Designing a minibinder for the MazG nucleotide pyrophosphohydrolase

The chemical problem at this site on MazG, a nucleotide pyrophosphohydrolase from the Terrabacteria group, is to cover a hydrophobic surface bordered by acidic side chains and a loop's polar backbone. A binder has to bury the nonpolar part without leaving the polar groups short of partners. All structures and binding changes here are computational predictions, and none has been checked by measurement.

Target sequence: MPDHSAAVRAFHEAIGMELPDTPQLPSLAVQALRQTLLQEEYTELQAAVNAGDLVAIAQEAADLLYVTYGLCLTYGIDLNPVFAEVHRANLAKTTGPRRADGKQLKPADWQPPDVASVLAQQAPPFRDA

Starting binder, 94 residues: DELEEKIEDLVRDLPPKDREKMLELFEKLAEEDDSEKILKIALELIKIAVKNDDHGIMAKLGFFNLMEKLGIDDEILIILTKKYSEIRKQLKEA

Here is the predicted structure of the unmutated complex.
């Protein structure tokens, strides 16, 4: 599978946009820009779903994913390891016991996603030479 | 130099009248201090950009990046990004 975060980063660099190196809040203008991009792509996906147009659904889903990675990059976030941690937590929920009525329970040792630690690893300290 | 290159990239493939108009507007924008006039000029730039926008995400990002590098205030940039989306939606519905 291609590295979606790296691919979207390459696109932004090709159009000359500067991206932060570490997780941080960008300017309010950038925040507004990214919110409008998300809203637009979600609206297009919704229209495609309502029309039953499978090709458009696939395209607009990919576009929504693309702008989501772009949002994270402008916040200095590498989404790939964040997604992996969320996936770990979600999948782990399915490994617990079943109650007598059939309800799937979380395992007793289930841990929620630790996104704070994942983000902290993306801002390594600058070492002395 | 880098800024001039970005402007040239934006106007390169425009119809000649739109390219000439957009270059004129960029010159006016570079010398303008008044926020209300800056907004008016930037809105005219948006109309040309949206009219010629075949690429969607790339065109909007490129336009916003250029406005930011020109030193346009955040308050104005927020207005412009919302107007870009609004004008584009209106053209799709026409």
């Amino acid at each position: 599978m291609p590295d979606h975060s790296a691919a979207v980063r390459a696109f932004h660099e090709a159009i000359g946009m500067e991206l932060p190196d570490t997780p941080q809040l960008p300017s309010l203008a950038v925040q507004a820009l990214r919110q409008t991009l998300l809203q637009e792509e979600y609206t297009e996906l919704q229209a495609a779903v309502n029309a039953g147009d499978l090709v458009a659904i696939a395209q607009e889903a990919a576009d929504l994913l693309y702008v989501t990675y772009g949002l994270c990059l402008t916040y200095g976030i590498d989404l790939n390891p964040v997604f992996a941690e969320v996936h770990r937590a979600n999948l782990a929920k399915t490994t617990g016991p079943r109650r007598a009525d059939g309800k799937q329970l979380k395992p007793a040792d289930w841990q929620p996603p630790d996104v704070a630690s994942v983000l902290a690893q993306q801002a390594p300290p600058f070492r002395d030479a | 130099d880098e800024l001039e290159e970005k402007i040239e990239d934006l106007v390169r493939d425009l119809p000649p009248k739109d390219r000439e108009k957009m270059l004129e507007l960029f010159e006016k924008l570079a010398e303008e201090d008044d926020s209300e006039k800056i907004l008016k000029i930037a809105l005219e730039l948006i109309k040309i950009a949206v009219k010629n926008d075949d690429h969607g995400i790339m065109a909007k990002l490129g336009f916003f990046n250029l406005m930011e590098k020109l030193g346009i205030d955040d308050e104005i940039l927020i207005i412009l990004t919302k107007k870009y989306s609004e004008i584009r939606k209106q053209l799709k519905e026409a």

The target's nonpolar surface includes F11, I15, M17, A29, V30, L33 and L37, with E18, E40 and E44 nearby. The starting binder meets it with helices 4 and 5. Each step mutates the best design so far and is compared with it.

Step 1. With K17E, the predicted verdict for binding is no change. Position 17 lies in binder helix 2, where neither lysine nor glutamate makes steady contact with the target, which probably explains why the charge reversal goes unnoticed. The starting design stays.

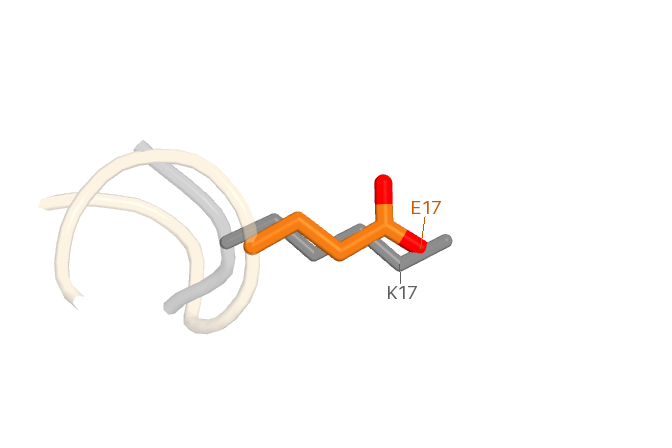
K17E, with no target residue close enough to draw; close-ups show the old side chain in gray, the new one in orange and target residues in blue. These views use one predicted model apiece and draw its polar contacts as dashes; only those that persist from model to model count as bonds in the text.

Step 2. With S35P/M58A in place, predicted binding rises, and both mutations are kept. Binder position 35, in helix 3, is off the interface before and after. In helix 4, M58 packs against target F11 and I15, whereas A58 keeps only F11, and binder I57 gains contact with target D63. A smaller side chain may let the helix settle better, but the two mutations' contributions cannot be separated.

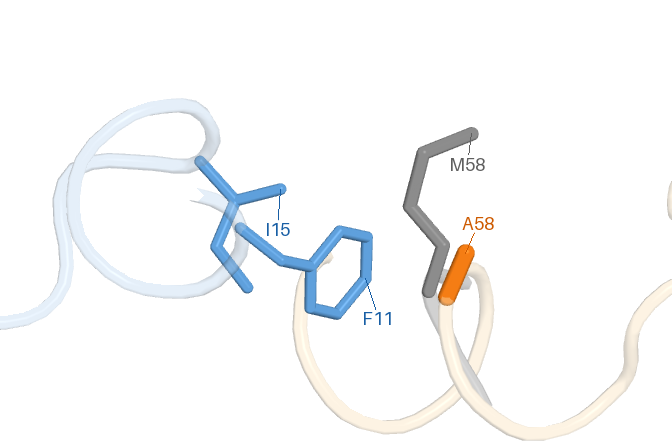
M58A with target F11 and I15.

Step 3. The takeaway for L61K is that predicted binding deteriorates sharply. L61, in binder helix 4, nestles among target H12, I15, M17 and L37, and the lysine variant cannot be placed on the target with confidence. Burying a charge in such a nonpolar pocket is probably too costly. Leucine stays.

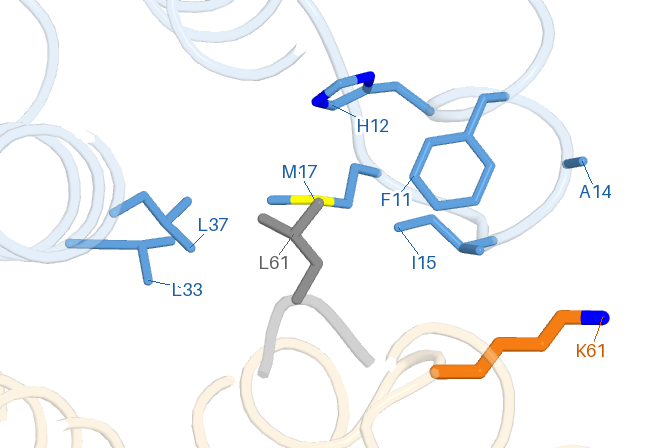
L61K, laid onto the earlier design's pose, with target F11, H12, A14, I15, M17, L33 and L37.

Step 4. When K60R is modeled, the complex is stabilized, and the mutation is carried forward. K60, in binder helix 4, lies against target L33 and L37, hydrogen-bonds to T36 and forms a salt bridge with E40. Arginine retains only L37 and the salt bridge. Binder I57 trades target E41, D63 and V67 for F11, and binder T81 packs against target T36. The broad guanidinium group may pair better with E40, though the contacts alone do not establish this.

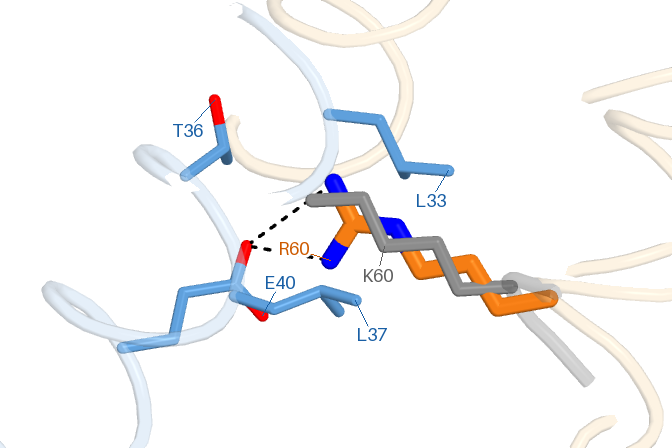
K60R with target L33, T36, L37 and E40.

Step 5. With L61K, now on the R60 background, the binder likely ranks far below the best design so far. Leucine here contacts target H12, I15 and M17, and lysine again leaves the binding pose uncertain. The repeat supports the idea that this pocket needs a nonpolar occupant, and L61 is retained.

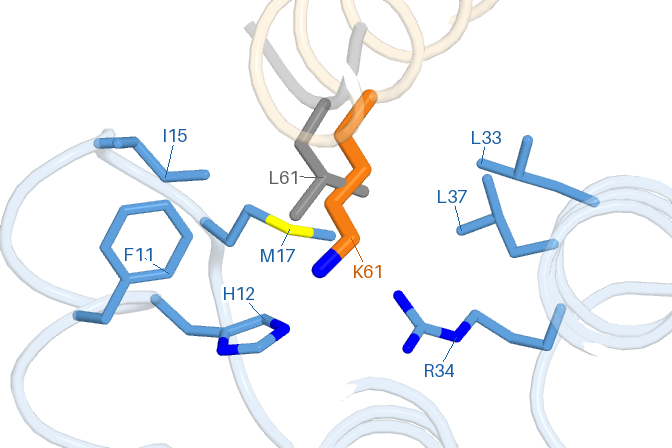
L61K with target F11, H12, I15, M17, L33, R34 and L37.

Step 6. If E68R/K92F is introduced, the predicted verdict is impaired binding. E68, in binder helix 4, only grazes target S27 and V30, and arginine grazes V30 alone. In helix 5, K92 forms a salt bridge with target E44, while phenylalanine finds no steady partner. Losing that charge pair is a plausible cause, but R68 could also be responsible. Neither is kept.

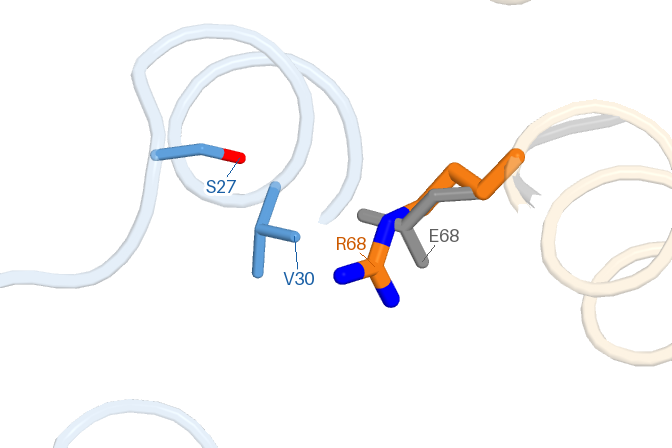
E68R with target S27 and V30.

Step 7. With K6N in place, predicted binding stays level. K6, in binder helix 1, brushes target I15 and G16, and asparagine brushes only I15. So light a contact seems to offer little to gain or lose, and lysine remains.

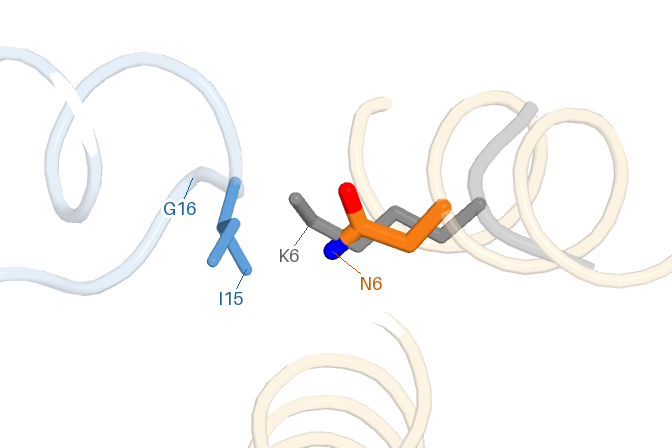
K6N with target I15 and G16.

Step 8. For K21R, the takeaway is that predicted binding holds steady. The swap preserves a positive charge in binder helix 2, and neither side chain engages the target consistently. It is not adopted.

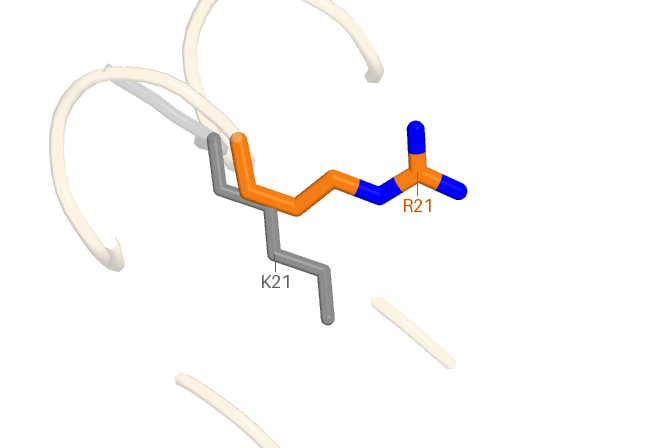
K21R, with no target residue near enough to be drawn.

Step 9. When K6M is modeled, the complex is essentially unaffected. Methionine gives up the binder lysine's glancing contact with target I15 and G16. Binder N65 gains a hydrogen bond to the target I15 backbone, and the salt bridge from binder K92 to target E44 disappears, so that bridge may not be decisive by itself. K6 stays.

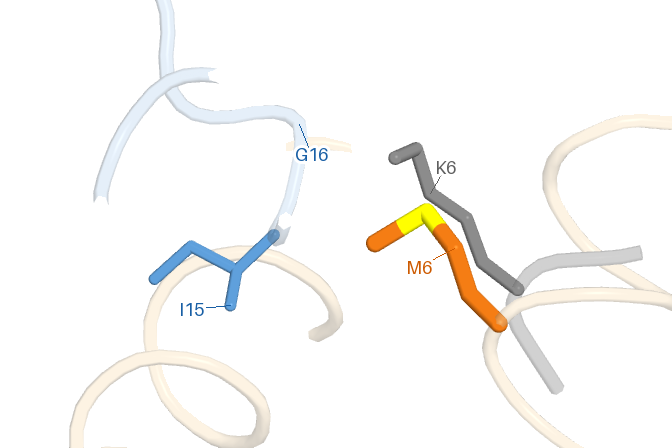
K6M with target I15 and G16.

Step 10. With R60A, the design likely ranks far below the best design so far as a binder. Alanine loses the salt bridge to target E40 and hardly reaches L37. New contacts from binder I57 to target V67 and binder L61 to target L37 do not compensate. Position 60 appears to need a long, basic side chain that covers nonpolar surface on its way to the acid, so arginine is retained.

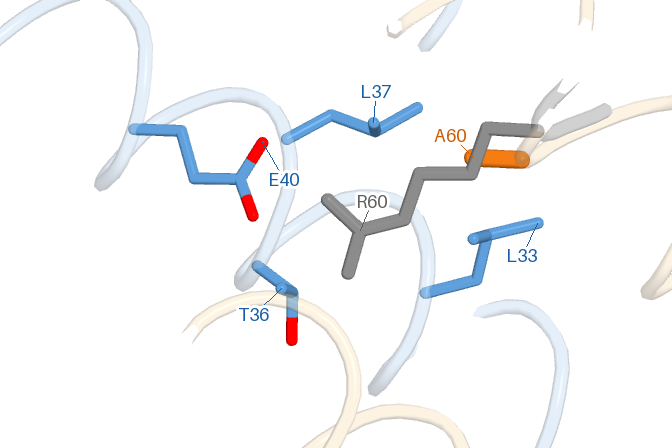
R60A with target L33, T36, L37 and E40.

Step 11. Introducing F64L brings a predicted verdict of severe impairment. F64, in binder helix 4, spreads over target A29, V30 and L33, while leucine reaches only L33. Binder L61 also loses target H12, though binder I57 picks up target Y66. Hydrophobicity alone seems insufficient, and the ring's size and flat shape probably matter. F64 stays.

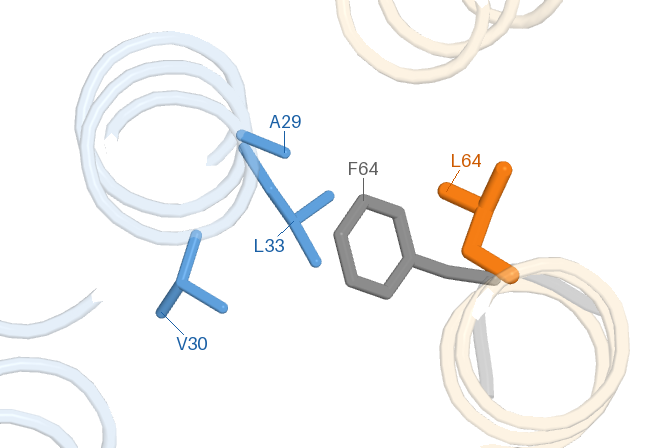
F64L with target A29, V30 and L33.

Step 12. With D9R/L77Q in place, predicted binding rises, and this becomes the best design so far. Position 9, in binder helix 1, has no steady contact either way, and Q77 in helix 5 rests on target A29 as leucine does. Binder K6 gains a hydrogen bond to the target G16 backbone, although binder E2 comes near the like-charged target E18. Binder L61 loses target H12, and binder F64 loses target A29 and V30. These mixed changes do not clearly explain the gain or assign it to either mutation.

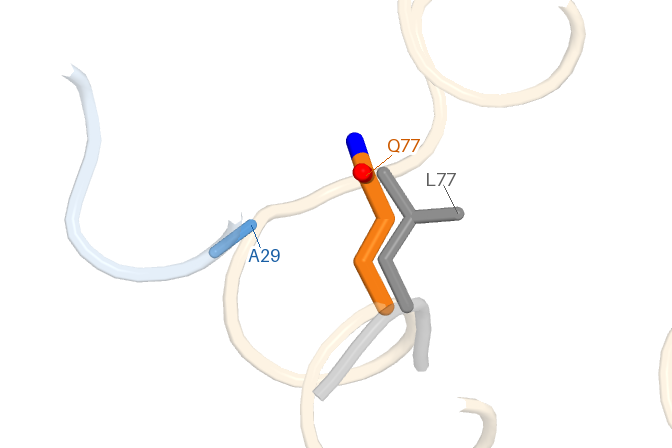
L77Q with target A29.

Step 13. The takeaway for G62Q is that predicted binding improves, and glutamine is kept. G62, in binder helix 4, scarcely meets target I15, whereas glutamine packs against it and hydrogen-bonds to its backbone. Binder R9 gains contact with target G16 and binder A58 with target I15, while binder I78 loses target L28. Glutamine probably suits this edge because it offers both packing surface and an amide partner for the backbone.

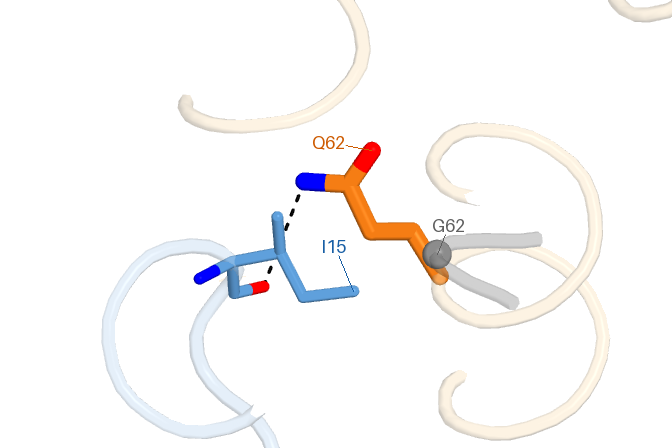
G62Q with target I15.

Step 14. When L39Y/A94Q is modeled, the stability of the complex is about the same. Neither binder position, 39 in helix 3 or 94 at the chain's end, touches the target steadily before or after. Binder E68 gains a hydrogen bond to target S27, and binder I78 regains target L28, without evident benefit. The pair is not kept.

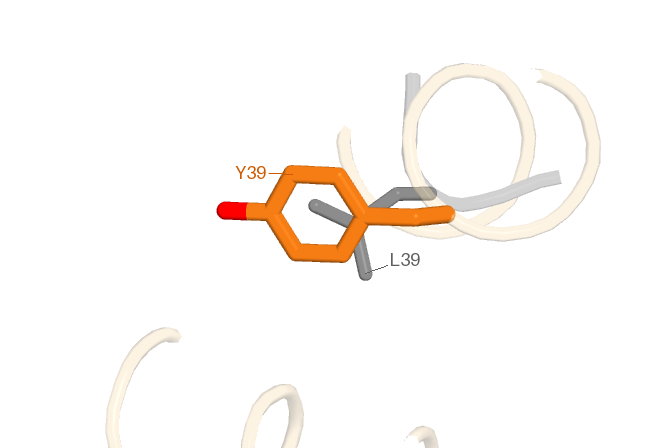
L39Y, with no target residue within drawing range.

Step 15. With K6L/D74Q, the binder likely ranks below the best design so far. Binder K6 by now hydrogen-bonds to the target G16 backbone and pairs with E18, while leucine merely packs on G16. In helix 5, Q74 replaces the aspartate's packing on target A29 with hydrogen bonds to S27 and the A29 backbone. Binder R9 and A58 also lose contacts around target I15, although binder L61 and I78 gain target H12 and L28, respectively. K6 may matter more now than in steps 7 and 9, when it was scarcely engaged, but D74Q could be the cause. Both are dropped.

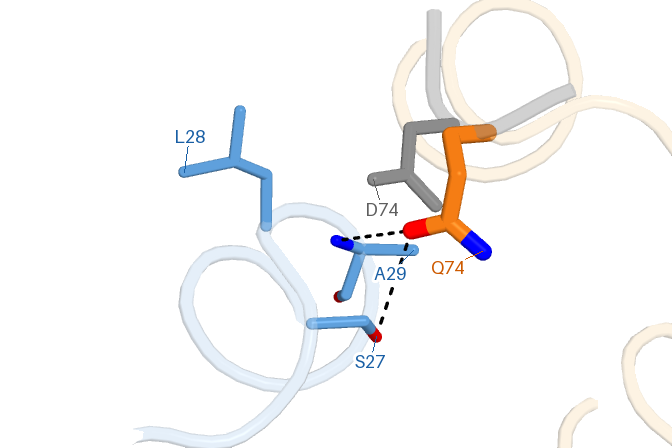
D74Q with target S27, L28 and A29.

Step 16. If Q77K is introduced, the predicted verdict is a large impairment. Both side chains pack on target A29, and binder F64 even regains target A29 and V30. Farther away, binder K6 loses its salt bridge to target E18, R9 loses target G16 and A58 loses target I15. A positive charge at 77 may shift the binder and loosen that opposite edge. Glutamine stays.

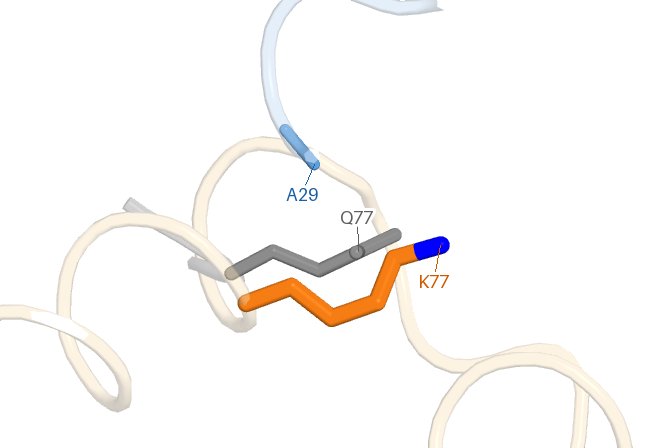
Q77K with target A29.

Step 17. With Q77Y in place, predicted binding falls. Tyrosine covers target V30 as well as A29, binder L61 regains target H12, and binder R88 pairs with target E44, while binder R60 loses target L33. The added contacts do not account for the decline, though the bulky ring may disturb the fit nearby. Q77 is retained.

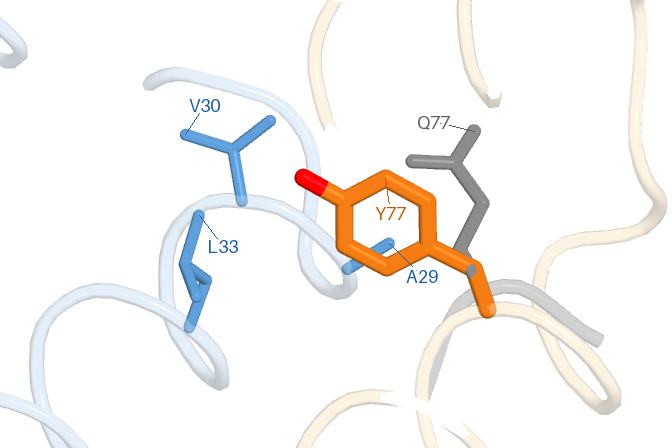
Q77Y with target A29, V30 and L33.

The best design overall is the one from step 13, D9R/S35P/M58A/K60R/G62Q/L77Q. It is predicted to bind far better than the starting design, and its interface is modeled with confidence.

Final sequence: DELEEKIERLVRDLPPKDREKMLELFEKLAEEDDPEKILKIALELIKIAVKNDDHGIAARLQFFNLMEKLGIDDEIQIILTKKYSEIRKQLKEA

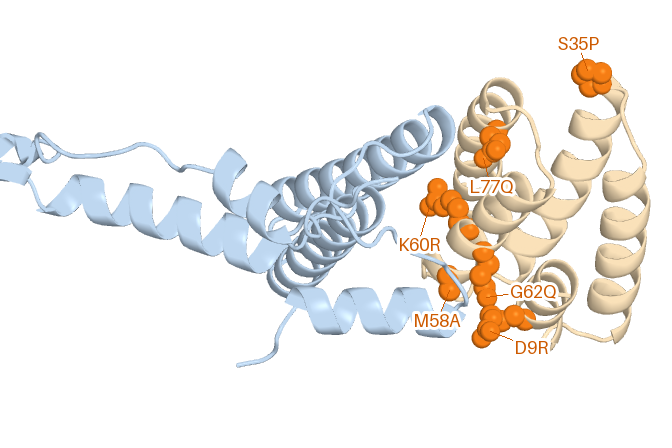
The whole final complex, with the target in pale blue, the binder in pale orange and side chains that differ from the start as orange spheres.

For this target, the predictions favor an interface carried by binder helix 4. They call for nonpolar leucine at 61 against target I15 and M17, an aromatic ring at 64 over L33, arginine at 60 reaching E40, and glutamine at 62 to meet the I15 backbone. Alanine at 58 and glutamine at 77 fit well, though each arrived with a second mutation. Around the rim, the final model pairs binder K6 and K69 with target E18 and binder K92 with target E44, and binder R9 hydrogen-bonds to the target A14 backbone, but the individual worth of these contacts is less certain.

The predictions argue against lysine at 61, cutting 60 back to alanine, replacing the ring at 64 with leucine, and lysine or tyrosine at 77. Mutations confined to positions away from the interface make little predicted difference, and extra contacts alone are no sign of better predicted binding.